# Nanobody designs against a DUF736 family protein

The target was a DUF736 family protein, possibly a single domain of it.

Target sequence: MATTIATLTQKTDGILEGVFATIRVNAPIAIIPNASKSSEEAPDYRVIHRKTGFEIGAGWNRIARQTGEEYLSVKLEAPEIGVIFGNLAPAPGGDPSKKVILWNNPD

Starting nanobody, numbered sequentially along the chain: EVQLVESGGGLVQAGESLRLSCAASGSLLNVDSAGWYRQPPGKQREGVAAIMLFNRTKYAESVKGRFAISKANAKNTVYLQMNSLRPEDTAVYYCKVRDGTAVYWGQGTQVTVSS

Folding the sequences together gives this model.
């Protein structure tokens, strides 16, 4: 069962805004393009704490080698949360502008 | 619901170029991904190129440097420019769009590259 750790809405300019929420942390966040991407390995997008501008994560557009399916990986990292991996995915309910980050438990 | 119609396929000689078009019946602005897949004769469908979140492009290794994907949002069209074509590029090429949980496929257009 996948655990939702963020809910977001994609704005008309393509920027995602929403809330990262766990038991201990509730933070307003945005996902924005990485304007300084200079290599294939560099992140495609950044995760920003909206009130402070502090970067709390990064993400990559990926293609699964075995299936060719697109997926969106996310790494979140901050003193309050440690390191959390997840995937950016459509939210339930059929609204294409609504997204979630699903926790990718390493085990 | 979005319908996708591919065009621009045909028979060409190795080394030549083709440009495929995928016309969408709806907006392609802010879709999760738009891309091209191909099915070579007797093989499974494989990914070729995609435009993903924030208009970032990804390519299969076999086509990097030869193929270029683009999206014209004002025309609701995705393009695949295929340069320096090789016989192994012979396949039916399909357009795919993902918008939320919805996935749309085109009907395919045949590309045949003779040596």
């Amino acid at each position: 069962m996948a655990t939702t750790i963020a809910t977001l809405t994609q704005k008309t300019d393509g920027i995602l805004e929403g809330v990262f929420a766990t038991i201990r942390v509730n933070a307003p966040i945005a996902i924005i393009p990485n304007a300084s991407k200079s290599s294939e390995e560099a992140p495609d997008y950044r995760v920003i704490h909206r009130k402070t501008g502090f970067e709390i994560g990064a993400g990559w557009n990926r293609i699964a080698r075995q299936t060719g399916e697109e997926y969106l990986s996310v790494k979140l990292e901050a003193p309050e949360i440690g390191v959390i991996f997840g995937n950016l995915a459509p939210a339930p309910g059929g609204d294409p502008s609504k997204k979630v980050i699903l926790w990718n438990n390493p085990d | 619901e979005v319908q996708l119609v591919e065009s621009g396929g045909g028979l060409v000689q190795a080394g030549e170029s083709l440009r495929l078009s995928c016309a969408a019946s709806g907006s392609l602005l802010n879709v999760d991904s738009a891309g091209w897949y191909r099915q070579p004769p007797g093989k499974q469908r494989e990914g070729v190129a995609a435009i993903m979140l924030f208009n970032r492009t990804k390519y299969a290794e076999s086509v990097k440097g030869r193929f270029a994907i683009s999206k014209a949002n004002a025309k609701n069209t995705v393009y695949l420019q295929m340069n320096s074509l090789r016989p192994e590029d012979t396949a039916v090429y399909y357009c795919k769009v993902r918008d939320g949980t919805a996935v749309y496929w085109g009907q395919g257009t045949q590309v045949t590259v003779s040596s």

All structures and binding outcomes here were computed, and none was measured.

## CDR2 and its partners in CDR3

The first design changed binder Phe54, which lay against target Ile15, Ile31, Ile32, Pro33 and Tyr45, to isoleucine (Phe54Ile). It ranked far worse than the starting nanobody, which remained the current lead. No reliable bound structure emerged. Isoleucine is also hydrophobic, but its shorter, branched shape probably could not replace a flat ring on this patch.

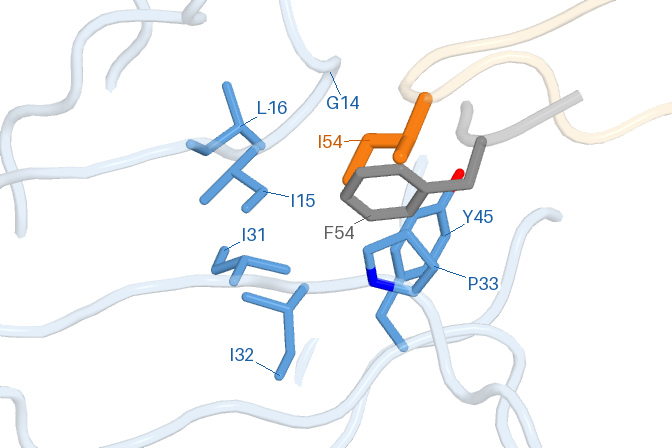
Phe54Ile, with the old side chain in gray, the new one in orange and target residues including Ile15, Pro33 and Tyr45 in blue. The close-ups each come from a single predicted structure, whose polar contacts are dashed; the discussion ignores those that don't recur across predictions.

Lys58Asn and Lys96Arg were tried together. Binder Lys58 had formed a salt bridge with target Asp44, hydrogen-bonded to the Asn61 backbone and touched Asn61 and Ile63, while binder Lys96 paired with target Glu69 and Glu70. Predicted affinity was far lower, and the model could not place the nanobody with confidence. One change removed a charge and the other reshaped one, but their effects could not be separated.

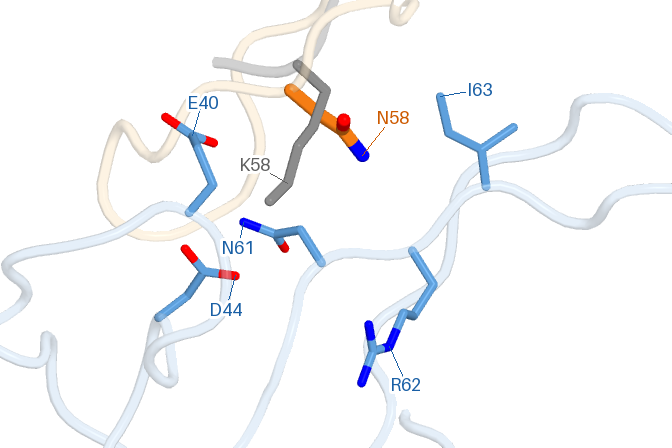
Lys58Asn near target Asp44, Asn61 and Ile63.

Leu53Arg replaced a binder leucine that nestled against target Leu16, Tyr45 and Leu72, its backbone hydrogen-bonded to Asn61. The design underperformed badly in silico and had no dependable docking position. A long, charged side chain was probably a poor match for this largely nonpolar pocket.

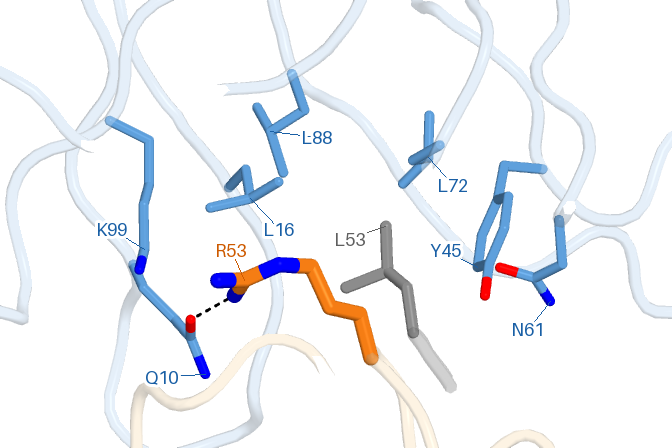
Leu53Arg among target Leu16, Tyr45 and Leu72.

The next design combined Arg56Gly with Lys96Tyr. Binder Arg56 had touched target Lys37 and Asp44, salt-bridged to Asp44 and hydrogen-bonded to the Asn34 and Asp44 backbones; binder Lys96 had paired with target Glu69 and Glu70. It ranked far below the current lead, with its binding mode unresolved. Losing positive charge opposite acidic residues was a plausible cause, though neither change could be blamed alone.

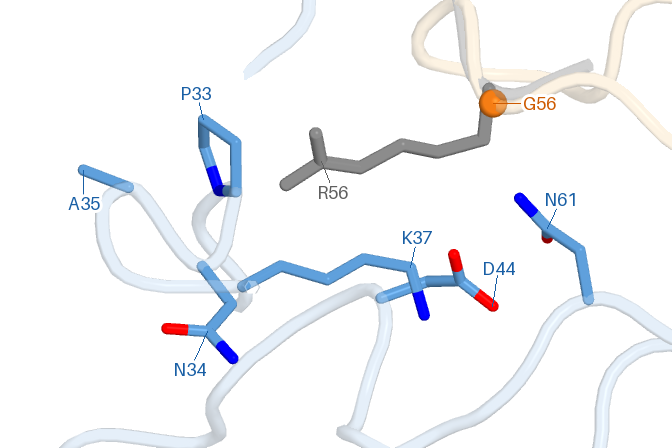
Arg56Gly laid onto the earlier pose, near target Asn34, Lys37 and Asp44.

## CDR1 and the CDR2 tip

Binder Asn30, which touched target Gln10 and hydrogen-bonded to the Thr12 backbone, became isoleucine (Asn30Ile). Predicted affinity was lower. Ile30 made no lasting contact, and binder Ser33 stopped packing against target Glu70. A hydrophobic side chain may have been ill suited to this polar edge and unsettled the loop.

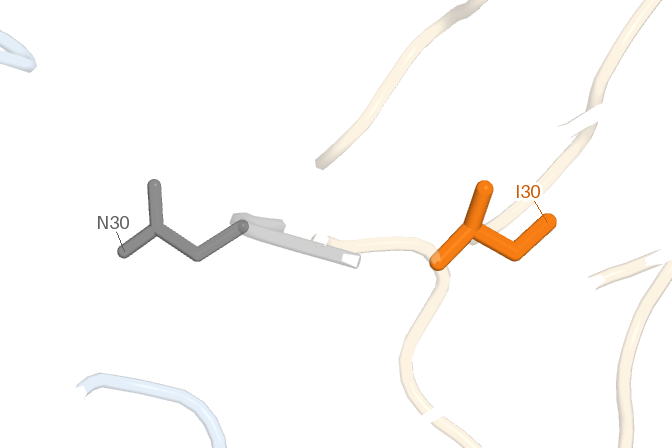
Asn30Ile, with the old binder laid onto the new pose and no target residue near enough to draw.

Phe54Tyr added a hydroxyl to the binder ring that rested on target Ile15, Ile31, Ile32, Pro33 and Tyr45. This design ranked far worse, and no trustworthy complex was predicted. Together with the isoleucine result, that suggested a site sensitive to both shape and polarity, perhaps with no room or partner for a hydroxyl.

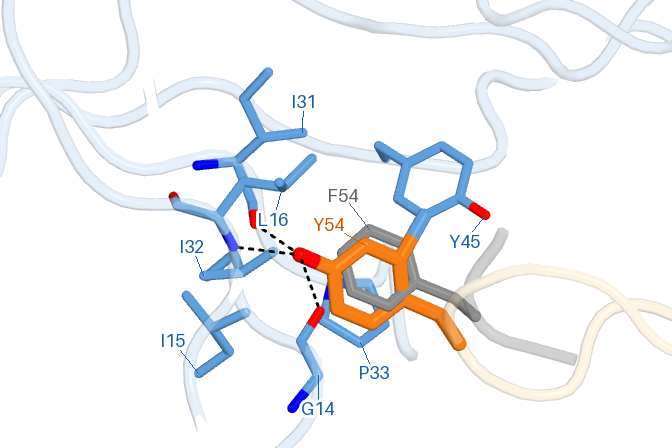
Phe54Tyr beside target Ile15, Ile31, Pro33 and Tyr45.

## CDR3 at the target's prolines

Asp99Tyr and Thr101Ser changed binder residues that touched target Pro96 and Pro90, respectively. The pair outperformed the starting nanobody in silico and became the current lead. Tyr99 and Ser101 only grazed the same prolines, so the contacts did not explain the gain, and neither change could be credited separately.

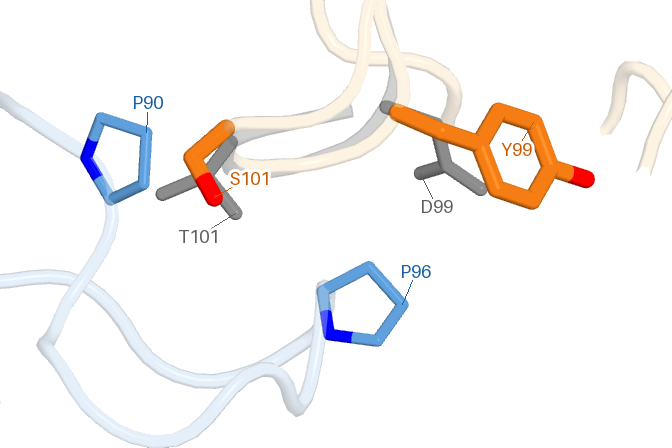
Asp99Tyr and Thr101Ser with target Pro96 and Pro90.

## Charged positions in CDR2 and CDR1

Arg56Tyr and Lys58Asn came next. In the current lead, binder Arg56 touched target Lys37 and Asp44 and hydrogen-bonded to the Asn34 and Asp44 backbones. Binder Lys58 salt-bridged to target Asp44, bonded to the Asn61 backbone and touched Asn61 and Ile63. Predicted affinity was much lower, with no well-defined complex. Removing both positive charges near Asp44 may have been too much, although either change alone could have been responsible.

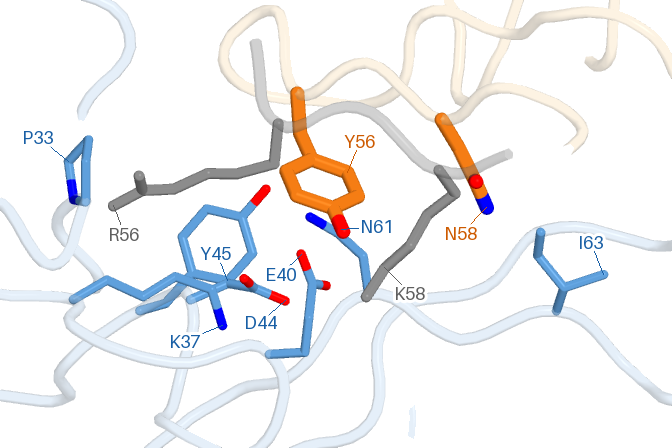
Arg56Tyr and Lys58Asn near target Lys37, Asp44, Asn61 and Ile63.

Asp32Val put a small hydrophobic residue in place of the binder aspartate that formed a salt bridge with target Lys99. The design ranked far behind the current lead, and its placement was uncertain. Valine could not offset the lysine's charge, which suggested that this ion pair helped anchor CDR1.

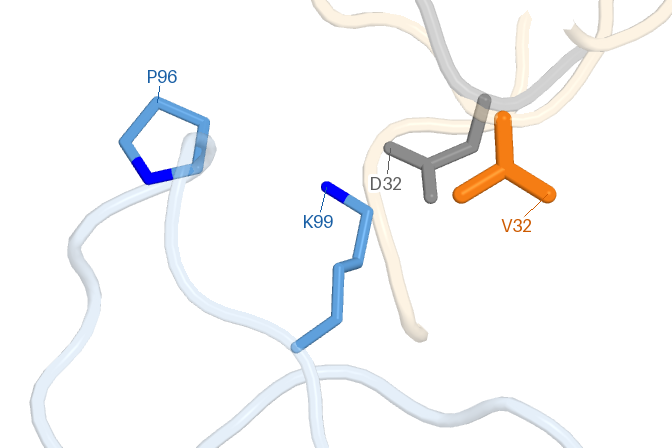
Asp32Val near target Pro96 and Lys99.

## CDR3 beside target Pro90

Ser101Met lengthened a binder side chain that only brushed target Pro90. Predicted affinity was higher, and this design became the current lead. Met101 sat against the proline, while binder Met52 lost contact with target Arg62. Better nonpolar contact with the ring may have helped, but one comparison did not establish a need for a long side chain.

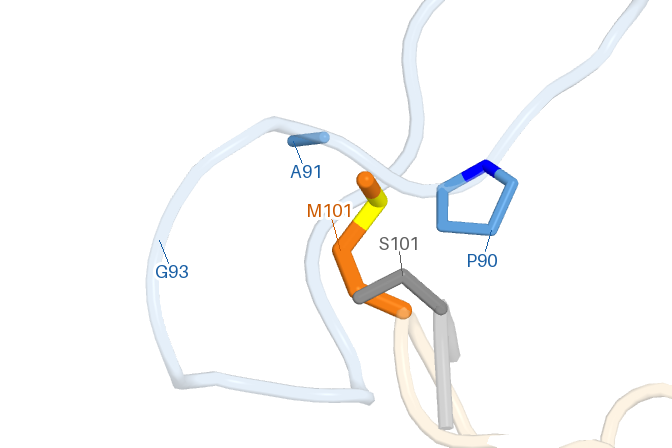
Ser101Met near target Pro90, Ala91 and Gly93.

## CDR2 along the target's Asn61 and Glu70 strands

Lys58Ala trimmed a binder lysine that now hydrogen-bonded to the target Asn61 backbone and touched Asn61 and Ile63. The design ranked better and took over as the current lead. Ala58 contacted target Asn61, Arg62 and Ile63. Binder Gly47 gained a backbone-to-backbone hydrogen bond with target Gly68, and binder Ala50 and Met52 gained contacts with target Glu70 and Tyr71, respectively. Binder Asn30 let go of target Gln10, Lys11 and Thr12. The small methyl group probably let this face settle closer to the strands, at the expense of the CDR1 edge.

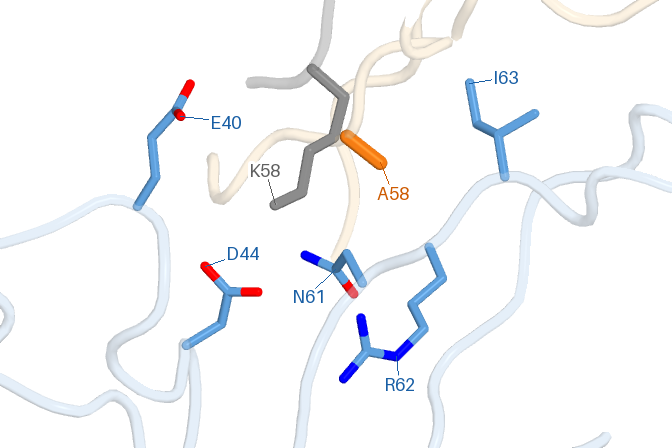
Lys58Ala beside target Asn61, Arg62 and Ile63.

Binder Met52 lay across target Asn61, Glu70, Tyr71 and Leu72 before the change Met52His. In silico, the design underperformed by a wide margin. His52 kept only Asn61 and Glu70. Binder Ser33 and Ala50 also stopped packing against target Glu70, and binder Leu53 lost target Leu16. A rigid, polar ring apparently could not follow the surface as flexible methionine had.

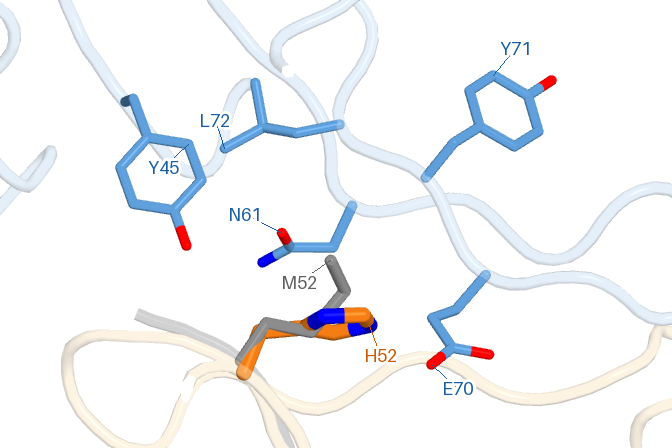
Met52His among target Asn61, Glu70, Tyr71 and Leu72.

## Positions across the three loops

Met101Ala shortened the binder side chain resting on target Pro90. Predicted affinity was essentially unchanged, and the current lead kept its methionine. Ala101 still reached the proline, suggesting that length mattered little. Elsewhere, binder Lys64 gained a salt bridge with target Glu40, and binder Arg56 lost a backbone hydrogen bond to target Asn61.

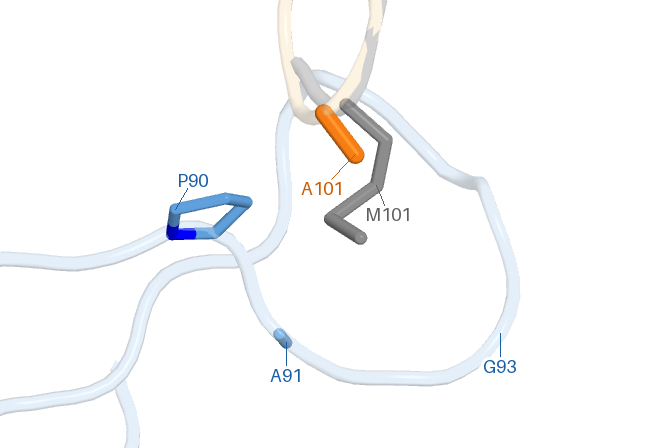
Met101Ala near target Pro90, Ala91 and Gly93.

Ser33Asn was paired with Phe54Asp. Binder Ser33 had touched and hydrogen-bonded to target Glu70, and binder Phe54 now lay against target Gly14, Ile15 and Pro33. The design ranked far worse and yielded no credible bound arrangement. A carboxylate on the nonpolar patch was a likely problem, given the other changes at position 54, but the larger Asn33 could also have contributed.

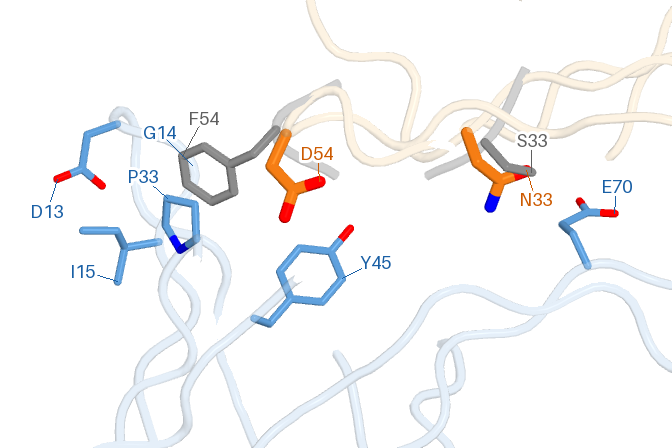
Ser33Asn and Phe54Asp laid onto the earlier pose, with target Ile15, Pro33 and Glu70.

Val103Thr altered a binder residue with no persistent target contact. It ranked level with the current lead and was not carried forward. Thr103 also stayed off the target, so a similarly sized side chain probably had little to affect.

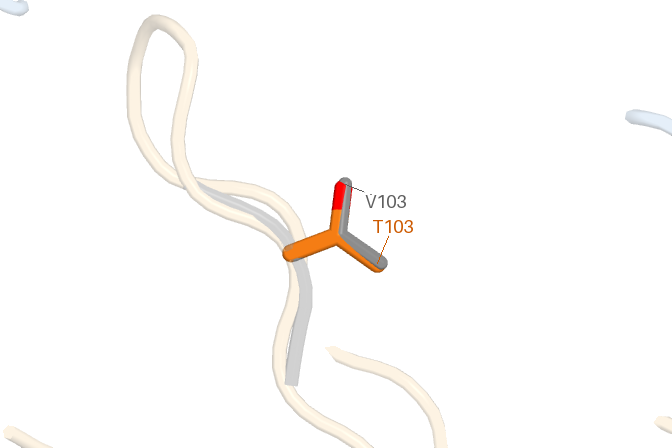
Val103Thr, with no target residue near enough to draw.

Ser33Gly removed the binder side chain that touched and hydrogen-bonded to target Glu70. Predicted affinity was far lower. Gly33 did not engage the target. Binder Ala50 lost target Glu70, binder Met52 lost target Tyr71, and binder Leu53 lost its backbone bond to target Tyr45. New contacts, from binder Tyr37 to target Glu70 and binder Phe54 to target Ile31 and Ile32, did not compensate. The serine hydroxyl probably helped hold the interface in register, and glycine may also have loosened the loop.

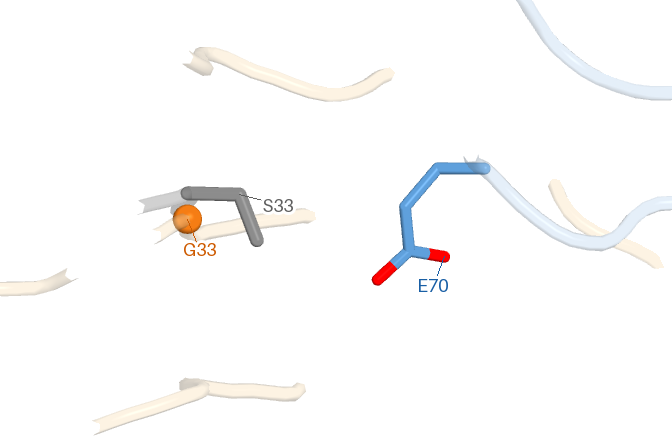
Ser33Gly with target Glu70.

Met101Ser and Val103Thr were combined, changing the binder residue on target Pro90 and one that lay clear of the target. The design performed about the same in silico, so the current lead stood. Ser101 only skimmed Pro90, and Thr103 remained out of contact. Methionine's earlier advantage over serine did not reappear in this background, which argued against a strict preference at position 101.

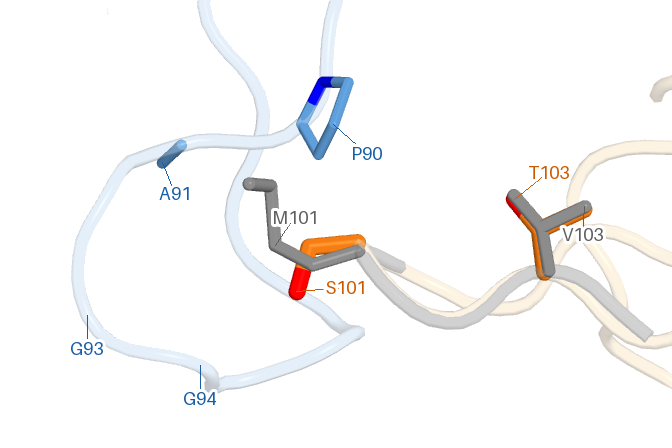
Met101Ser and Val103Thr, with target Pro90, Ala91, Gly93 and Gly94.

## The CDR2 contact surface

Ala58Trp introduced a large ring where binder alanine touched target Asn61, Arg62 and Ile63. The design ranked far worse, and the prediction did not settle on a complex. Tryptophan was probably too bulky for the close approach that alanine had allowed.

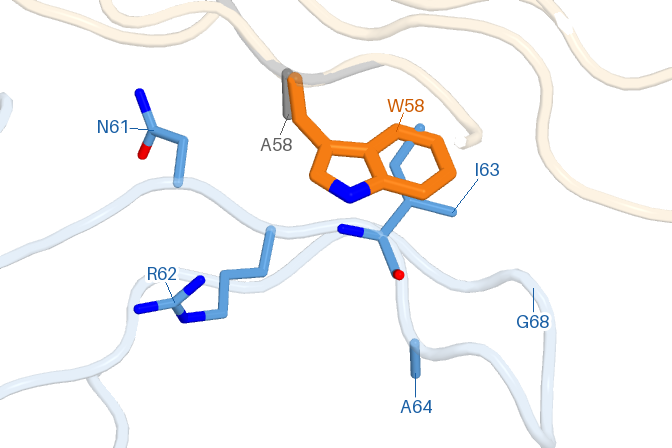
Ala58Trp laid onto the earlier pose, beside target Asn61, Arg62 and Ile63.

Leu53Gln changed the binder leucine that now touched target Leu16 and Tyr45, with a backbone hydrogen bond to Tyr45. Predicted affinity was much lower than for the current lead, and no convincing binding mode was found. Neutral glutamine fared as poorly as charged arginine had, suggesting that the pocket disfavored polar side chains generally.

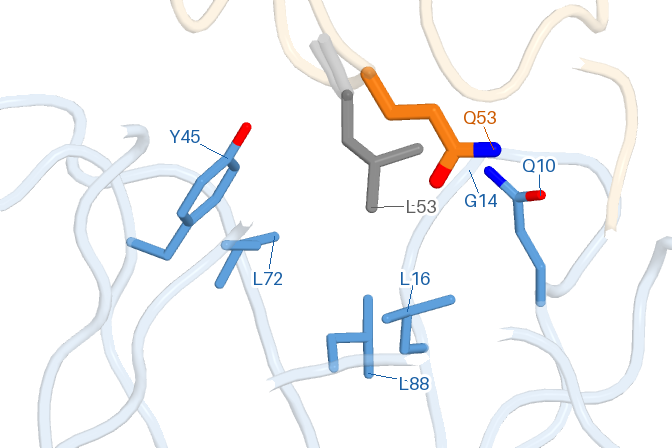
Leu53Gln among target Leu16, Tyr45 and Leu72.

## What this target wants from a binder

The best design overall carried Lys58Ala, Asp99Tyr and Thr101Met, the last reached by way of serine. It ranked far better than the starting nanobody, and its interface was predicted with confidence.

Final sequence: EVQLVESGGGLVQAGESLRLSCAASGSLLNVDSAGWYRQPPGKQREGVAAIMLFNRTAYAESVKGRFAISKANAKNTVYLQMNSLRPEDTAVYYCKVRYGMAVYWGQGTQVTVSS

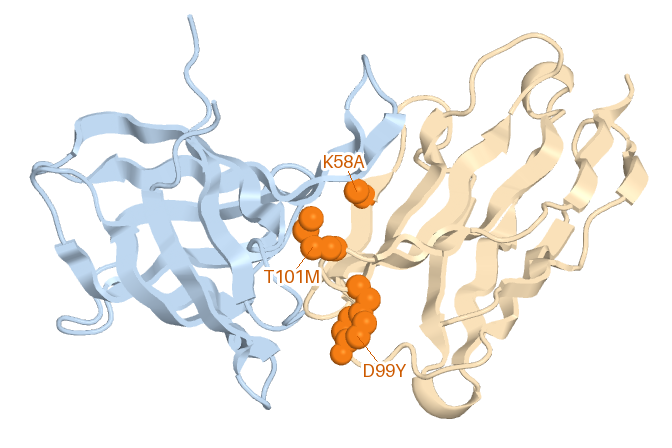
The whole final complex, with the target in pale blue, the binder in pale orange and side chains that differ from the start as orange spheres.

The predictions favored a closely fitted, hydrophobic CDR2: flexible Met52 reaching target Tyr71 and Leu72, Leu53 against target Leu16 and Tyr45, and the plain aromatic ring of Phe54 on target Gly14, Ile15 and Pro33. At binder position 58, they favored small alanine against the target strand from Asn61 to Ile63.

Around that core, they favored binder Asp32 opposite target Lys99 and the hydroxyl of binder Ser33 at target Glu70. That glutamate also took a hydrogen bond from binder Tyr37 and salt bridges from binder Lys96 and Arg98. Binder Arg56, beside target Asn34 and Asp44, and Lys96 looked worth keeping, though both were only changed in pairs, and Tyr37 and Arg98 went untested.

Binder positions 101 and 103 appeared tolerant, and Tyr99 on target Pro96 was never assessed alone. The predictions favored avoiding polar replacements at binder positions 52 to 54, a branched aliphatic substitute for Phe54, a bulky ring at 58, and loss of the carboxylate at 32 or the hydroxyl at 33.